# Editing a minibinder against Helicobacter FlaG/FlmH

The target was the putative flagellar modification protein FlaG/FlmH from Helicobacter, possibly just one domain of it: MAKIFCFAGMDAINFIDLSEEEIFQVLAFRNHPEISRWMYDASPISLQRHLQFLENLKHSASSCYWLFKKEGQALGVGSITRRNFSHKSAHFGLYKNPNERRAGDGILQFLEHIAFDHLGLHSVVLEVMEENQRAIACYERNGFVRTGTLQEYVFVNQQYQDVFIYGKINPQHSPSCSRD

The starting design was a 67-residue minibinder: QKMSRKSLAKLYRRMLKLAKESMNGNPEMIEEAKEYIAKLAKKRGLDIDYESFFDSDDDDDAAAAAQ

Folding the sequences together gives this model.
């Protein structure tokens, strides 16, 4: 049974529990040009592929997606994927409702709450195109650290671009020594 | 809680608007979404006239907005 999380005045609704309208809302966010341009596959996702993806999530042990809402307004999507239960690590993903200003920090903080406080993960990582300066700024002000570069990893706008790897260690797991 | 027939129609029109936005104008994808929404409406007991329902814009909202 999926669990609805609440944090900082927001609700996180698991993708396996989306309403009929919410299924279309998240597809509209994902396919919006301001969002899709930052995806590895920038082409629009058909409804059939979207519905199959939602069905596949019901059987996934390692991937969860949430729709984040505040006061009835959909703020965006966040995900925890590729969970490794032995190492307590995972990947973050997020994209906001393109019509919501400054929703990125709230979504990221809620994902951290789920990952570190509810799931007890030790480390999380994410990948971001170097040209996505707004997302990079959001990660850095929330304590994410650049840990690597996938050199010329994507081909966009008729040129190869780097992808940066950002990571964060669970603050409650950091010892008093200088190692995280 | 059960929705009224009018509220269901408004819901499915909102869903169609979202589908049109998300398909970037692709007519095959939009037609797929219309068929899916028609199936959902039928399951909830809302028999819709395909042409009038899907070809109408949100005229009530446009009229209320005072263009």
């Amino acid at each position: 049974m999926a669990k609805i999380f609440c944090f900082a005045g927001m609700d996180a609704i698991n993708f396996i529990d989306l309403s009929e309208e919410e299924i279309f809302q998240v597809l509209a966010f994902r396919n919006h040009p301001e969002i899709s341009r930052w995806m590895y596959d920038a082409s629009p996702i058909s409804l059939q592929r979207h519905l199959q993806f939602l069905e596949n999530l019901k059987h996934s042990a390692s991937s969860c997606y949430w729709l984040f809402k505040k006061e009835g307004q959909a703020l965006g999507v966040g995900s925890i994927t590729r969970r490794n239960f032995s190492h307590k690590s995972a990947h973050f993903g997020l994209y906001k409702n393109p019509n919501e200003r400054r929703a990125g920090d709230g979504i990221l903080q809620f994902l951290e709450h789920i990952a570190f406080d509810h799931l007890g993960l030790h480390s999380v990582v994410l990948e971001v195109m170097e040209e996505n300066q707004r997302a990079i700024a959001c990660y850095e002000r929330n304590g994410f650290v650049r840990t690597g570069t996938l050199q010329e990893y994507v081909f966009v706008n008729q040129q190869y671009q780097d992808v940066f790897i950002y990571g964060k260690i669970n603050p409650q797991h950091s010892p008093s020594c200088s190692r995280d | 809680q059960k929705m009224s027939r009018k509220s269901l129609a408004k819901l499915y029109r909102r869903m169609l608007k979202l589908a049109k936005e998300s398909m970037n104008g692709n007519p095959e994808m939009i037609e797929e979404a219309k068929e899916y929404i028609a199936k959902l409406a039928k399951k909830r007991g809302l028999d819709i006239d395909y042409e009038s329902f899907f070809d109408s814009d949100d005229d009530d909202d446009a009229a209320a907005a005072a263009q």

The site on the target was mostly helical. Its acidic residues E20 and E21 lay at one end, followed along the same helix by F24, Q25, L27, A28 and N31. A loop carrying I45 and S46 led into another helix bearing L47, Q48 and L51. The binder met this surface with two helices, and every edit below was made in the binder.

All structures and changes in binding described here were computed, and none was measured. Each design was compared with the parent sequence, meaning the best design up to that point.

## The binder's second helix

The first design made the edit I37M, at an isoleucine that rested against the target's F24. Introduced into the binder, it compromised the predicted affinity. Methionine still touched F24, so the contacts did not explain the loss, though a flexible chain may have supported the ring less firmly.

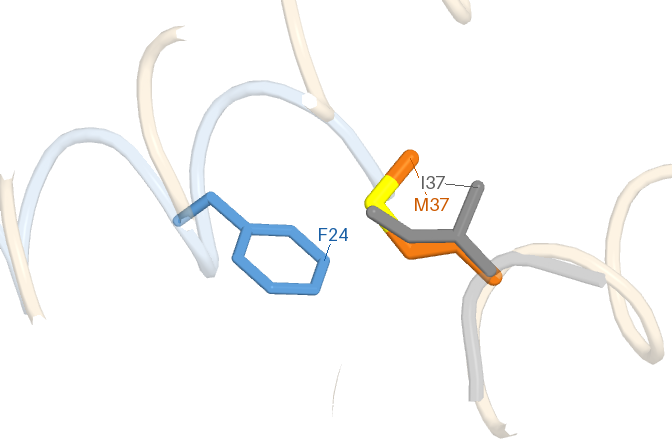
The binder's I37M edit beside the target's F24, with the old side chain in gray, the new one in orange and target residues in blue. These views use one predicted model apiece and draw its polar contacts as dashes; the discussion ignores those that don't recur across predictions.

L40Y replaced a leucine that lay against the target's E20. Relative to the parent sequence, it made for a poorer predicted binder. Tyrosine kept that contact, but the binder's M23 came away from the target's L47. The larger ring may have shifted how the helices sat.

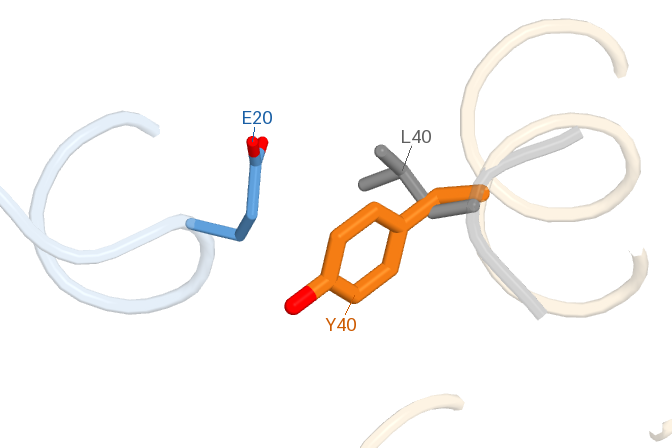
L40Y with the target's E20.

A33L enlarged an alanine that only grazed the target's F24 and L47. The resulting complex was predicted to bind less tightly than that of the parent sequence. Leucine reached both residues, and new contacts formed nearby, but the binder's L18 lost the target's F24 and Q25, and its S22 lost the target's L27. Extra bulk under the second helix probably levered part of the first away.

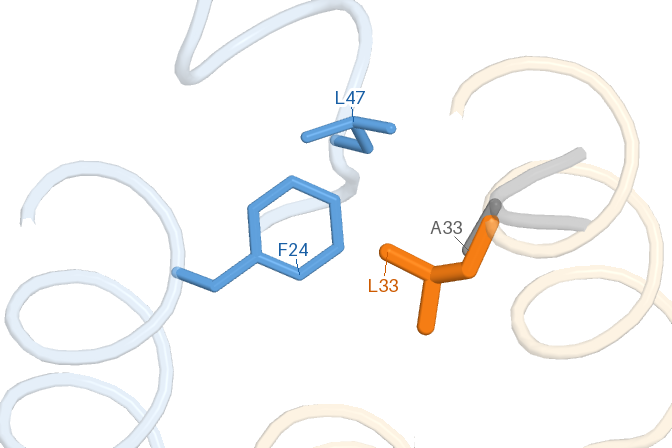
A33L with the target's F24 and L47.

## The binder's first helix

S22D changed a serine that sat against the target's L27 and A28 and made a backbone hydrogen bond to its N31. This variant bound less tightly than the parent sequence in the prediction. Aspartate kept only the A28 contact, and the binder's M23 lost the target's L47, although its E32 gained it. A larger, charged group was probably a poor fit for this close, nonpolar spot.

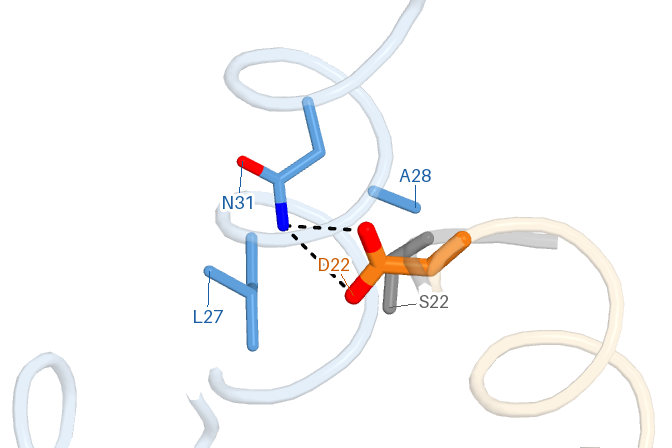
S22D with the target's L27, A28 and N31.

L18S shortened a leucine that spanned the target's F24 and Q25. With this edit, the binder's engagement was expected to be impaired. Serine still touched F24 but no longer reached Q25, and it likely buried less nonpolar surface.

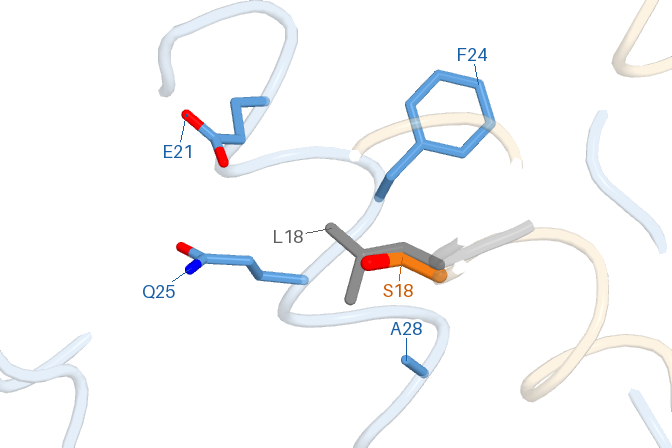
L18S with the target's E21, F24, Q25 and A28.

Y12W replaced a tyrosine that was hydrogen-bonded to the target's E20. The prediction was a worse binder. Tryptophan made no lasting contact with the target. Its ring can also donate a hydrogen bond, but apparently not from where the tyrosine hydroxyl had met the carboxylate.

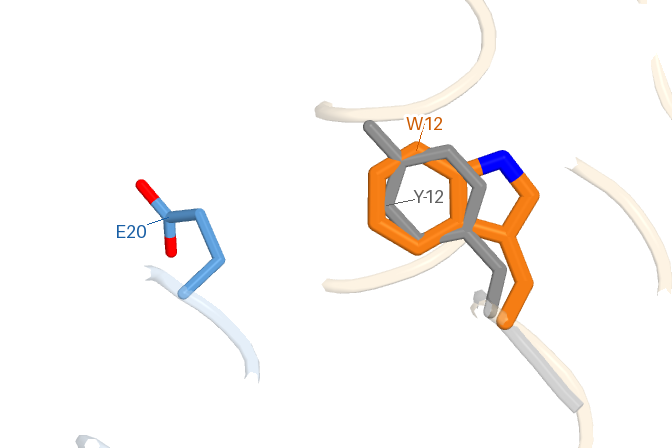
Y12W with the target's E20.

M15I altered a methionine nestled among the target's E20, E21 and F24. Introducing it improved the predicted affinity. Isoleucine touched the same residues, while the binder's E32 lost its hydrogen bond to the target's Q48 backbone and its I37 left the target's F24. These contacts did not account for the gain, but a stiffer hydrophobic side chain may have filled the space with less loss of freedom. M15I was carried forward in the parent sequence.

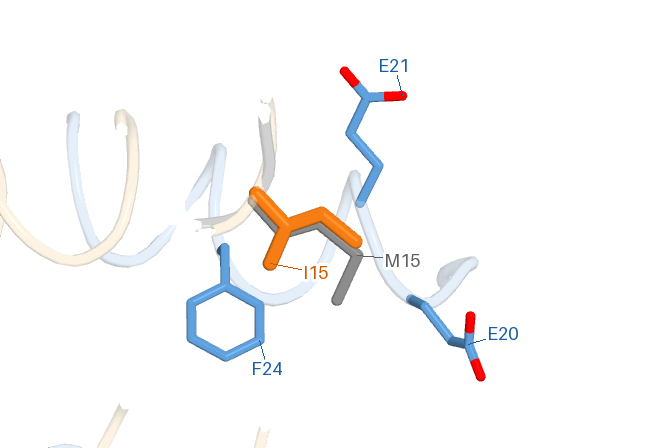
M15I with the target's E20, E21 and F24.

## Both helices across the site

The next design combined I15V, L18F and L40Y. The binder's I15 had touched the target's E20, E21 and F24, its L18 had touched F24 and Q25, and its L40 had touched E20. Relative to the parent sequence, the trio made a far poorer predicted binder. Valine lost E20, phenylalanine spread onto E21 and A28, and tyrosine stayed on E20. Wider contact evidently did not ensure a better fit. L40Y had already been unfavorable alone, but the large drop could not be assigned to any one edit.

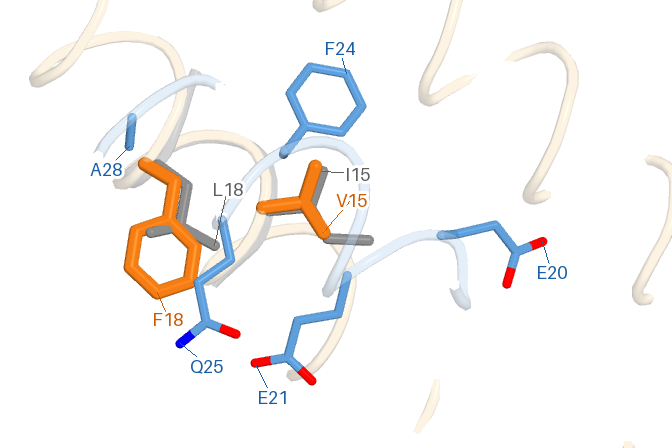
L18F and I15V with the target's E20, E21, F24, Q25 and A28.

L11M, E32D and L40I were also tried together. The binder's L11 had leaned on the target's E21, its E32 now only brushed L47 and Q48, and its L40 lay against E20. The complex was predicted to bind about as tightly as that of the parent sequence, which stayed in place. Methionine only skimmed E20 and E21, aspartate skimmed L47, and isoleucine held the E20 contact. These conservative swaps seemed tolerable as a group, though opposing effects could have cancelled.

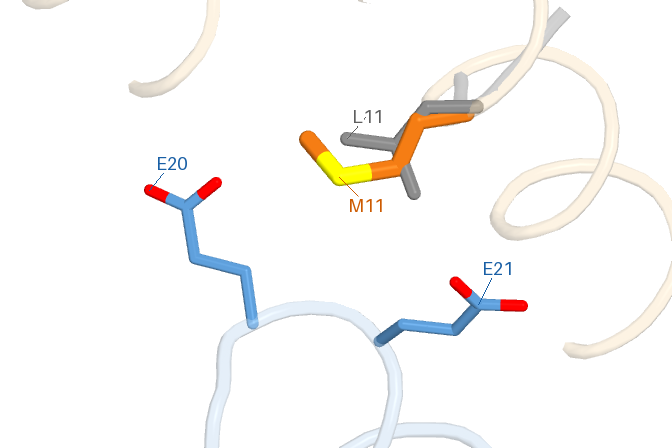
L11M with the target's E20 and E21.

Another design joined L18D, S22L and E32W. The binder's L18 had covered the target's F24 and Q25, its S22 had met L27, A28 and N31, and its E32 had lain at the fringe of L47 and Q48. This variant was predicted to bind far less tightly than the parent sequence. It could not be placed reliably on the target, so its contacts were unknown. Charge beside the target's F24 and crowding at the binder's position 22 were plausible causes, but neither was isolated.

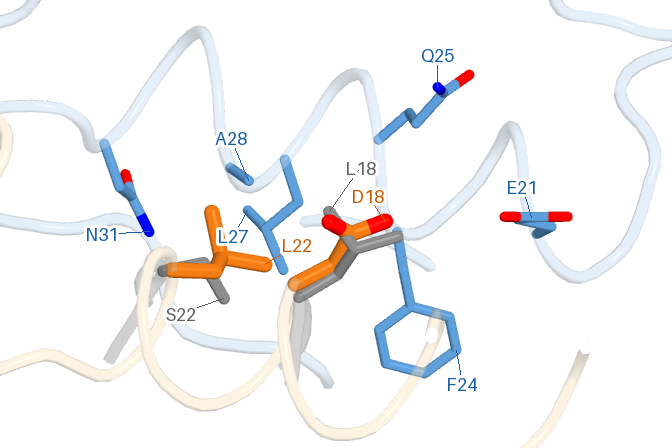
S22L and L18D, laid onto the earlier design's pose, with the target's E21, F24, Q25, L27, A28 and N31.

## The target's glutamates and the opposite loop

I15T put a polar residue in place of the isoleucine among the target's E20, E21 and F24. The binder's modelled engagement was impaired. Threonine kept only F24, and the binder's L18 slid from that ring toward the target's E21. New contacts elsewhere, including a hydrogen bond from the binder's N24 to the target's N31 backbone, did not compensate. Threonine branches like isoleucine, so branching alone seemed insufficient without the length and nonpolar surface.

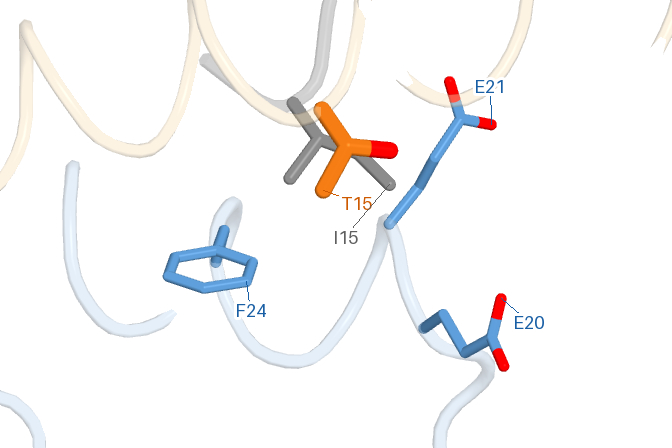
I15T with the target's E20, E21 and F24.

M29L changed a methionine that rested on S46 in the target's loop. The prediction was essentially no change in binding, and the edit was not kept. Leucine made only glancing contact with S46, while the binder's S22 traded its packing against the target's A28 for a hydrogen bond to that residue's backbone. The methionine's contact was probably worth little.

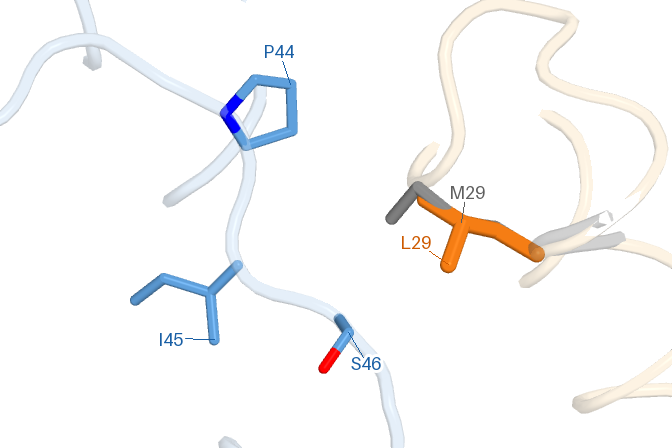
M29L with the target's P44, I45 and S46.

R14L removed an arginine that formed a salt bridge with the target's E21. Introduced alone, it severely compromised the predicted affinity. Leucine scarcely reached E21, and no other contact changed. This pointed to the charge pair as a major anchor, one that a nonpolar side chain could not replace.

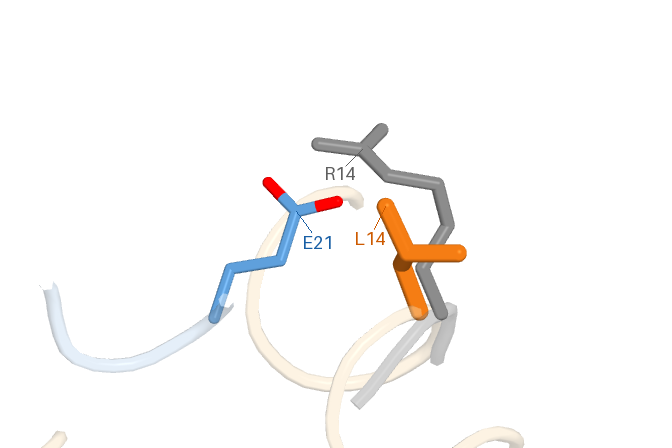
R14L with the target's E21.

L11Y, L18H and L40R replaced the leucines that met the target's E21, its F24 and Q25, and its E20, respectively. Relative to the parent sequence, this was a far poorer predicted binder. Yet tyrosine hydrogen-bonded to E20, arginine formed a salt bridge with it, and histidine kept F24 and Q25. The contacts alone did not explain the drop. Perhaps the newcomers crowded a glutamate already served by the binder's Y12 and R44, or the leucines' nonpolar surface was missed.

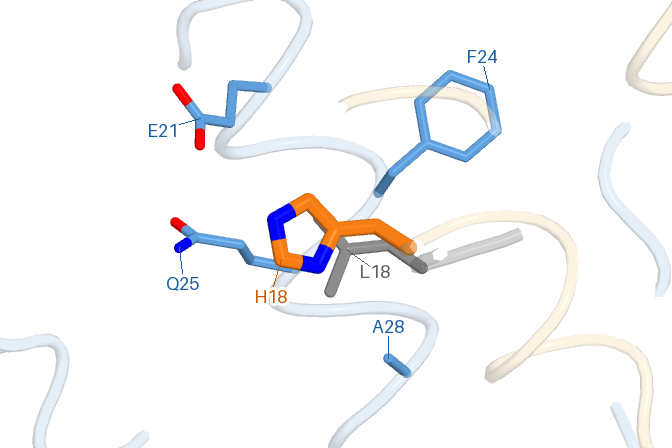
L18H with the target's E21, F24, Q25 and A28.

## Around the turn between the binder's helices

M23F changed a methionine near the end of the first helix that, in the parent sequence, made only faint contact with the target's L27 and L47. The complex was predicted to bind more tightly. Phenylalanine settled against L27, S46 and L47, and the binder's S22 switched from packing against the target's A28 to hydrogen bonding with its backbone. The broad ring probably filled a hydrophobic gap that methionine had left partly empty. M23F joined M15I in the parent sequence.

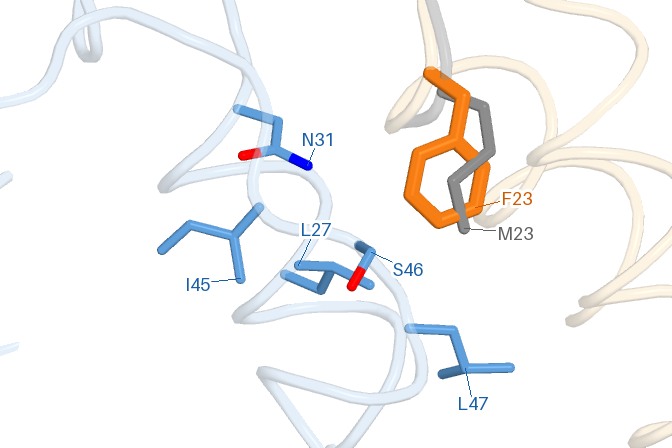
M23F with the target's L27, N31, I45, S46 and L47.

K2P, S22A and M29E came as a set. The binder's K2 sat in a loop with no stable target contact, its S22 touched the target's L27 and hydrogen-bonded to A28 and N31, and its M29 rested on the target's S46. The variant was predicted to bind more tightly than the parent sequence, and all three edits were carried forward.

Proline stayed clear of the target. Alanine fitted against L27 and A28 and preserved the backbone hydrogen bond to N31, while glutamate kept S46 and added a hydrogen bond to the backbone of L47. A small, helix-favoring residue in a tight spot and an acceptor near a backbone amide could both have helped, but their contributions were not separated.

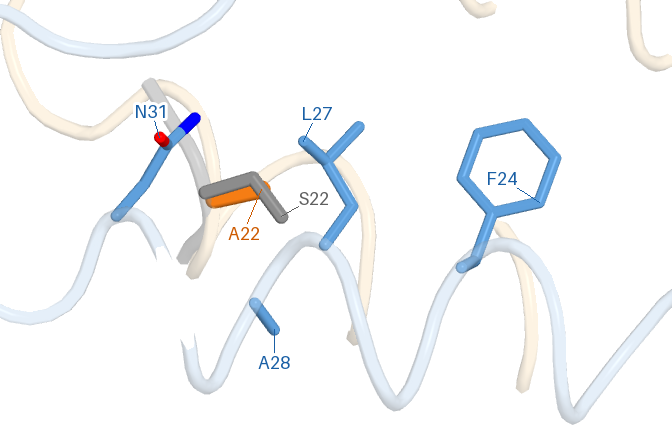
S22A with the target's F24, L27, A28 and N31.

N26D changed an asparagine in the binder's connecting loop that had no persistent contact with the target. With this edit, engagement was expected to be preserved at about the same level. Aspartate made no steady contact either, which likely explained the indifference, and it was not kept.

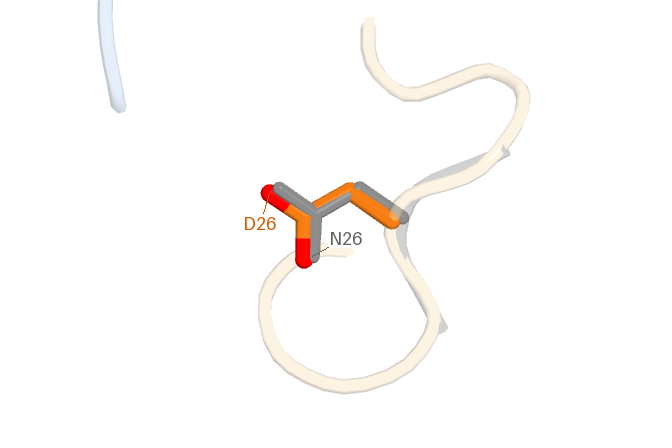
N26D, with no target residue close enough to be drawn.

## What this target wants from a binder

The best design carried K2P, M15I, S22A, M23F and M29E. It was predicted to bind far better than the starting design, with a confidently modelled interface.

Its sequence was: QPMSRKSLAKLYRRILKLAKEAFNGNPEEIEEAKEYIAKLAKKRGLDIDYESFFDSDDDDDAAAAAQ

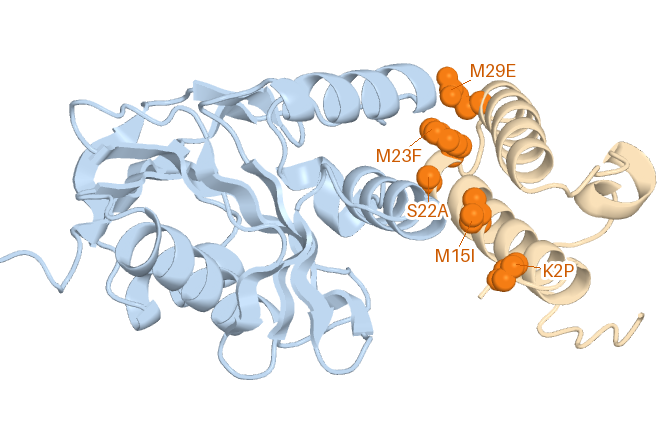
The whole final complex, with the target in pale blue, the binder in pale orange and side chains that differ from the start as orange spheres.

At the target's acidic end, the predictions favored keeping the binder's R14 paired with E21 and its Y12 hydrogen-bonded to E20. The binder's R44 also formed a salt bridge with E20, though it was never edited. Medium-sized nonpolar side chains at binder positions 11 and 40 suited the flanks of these glutamates.

Around the target's F24, the predictions favored a snug hydrophobic cover, with isoleucine at binder position 15 and leucine at 18, accompanied by the unedited A19 and Y36. Toward the target's L27 and L47, they favored phenylalanine at 23. The best design also had a small alanine at 22 and a hydrogen-bonding glutamate at 29, although those were supported only as part of a set.

The predictions argued against removing the charge at binder position 14, swapping Y12 for tryptophan, or placing small polar residues at 15 or 18. They also disfavored aspartate at 22, added bulk at 33, methionine at 37 and tyrosine at 40. Extra contacts were no guarantee of better predicted binding, and added bulk was favored where it appeared to fill a gap while leaving the other anchors in place.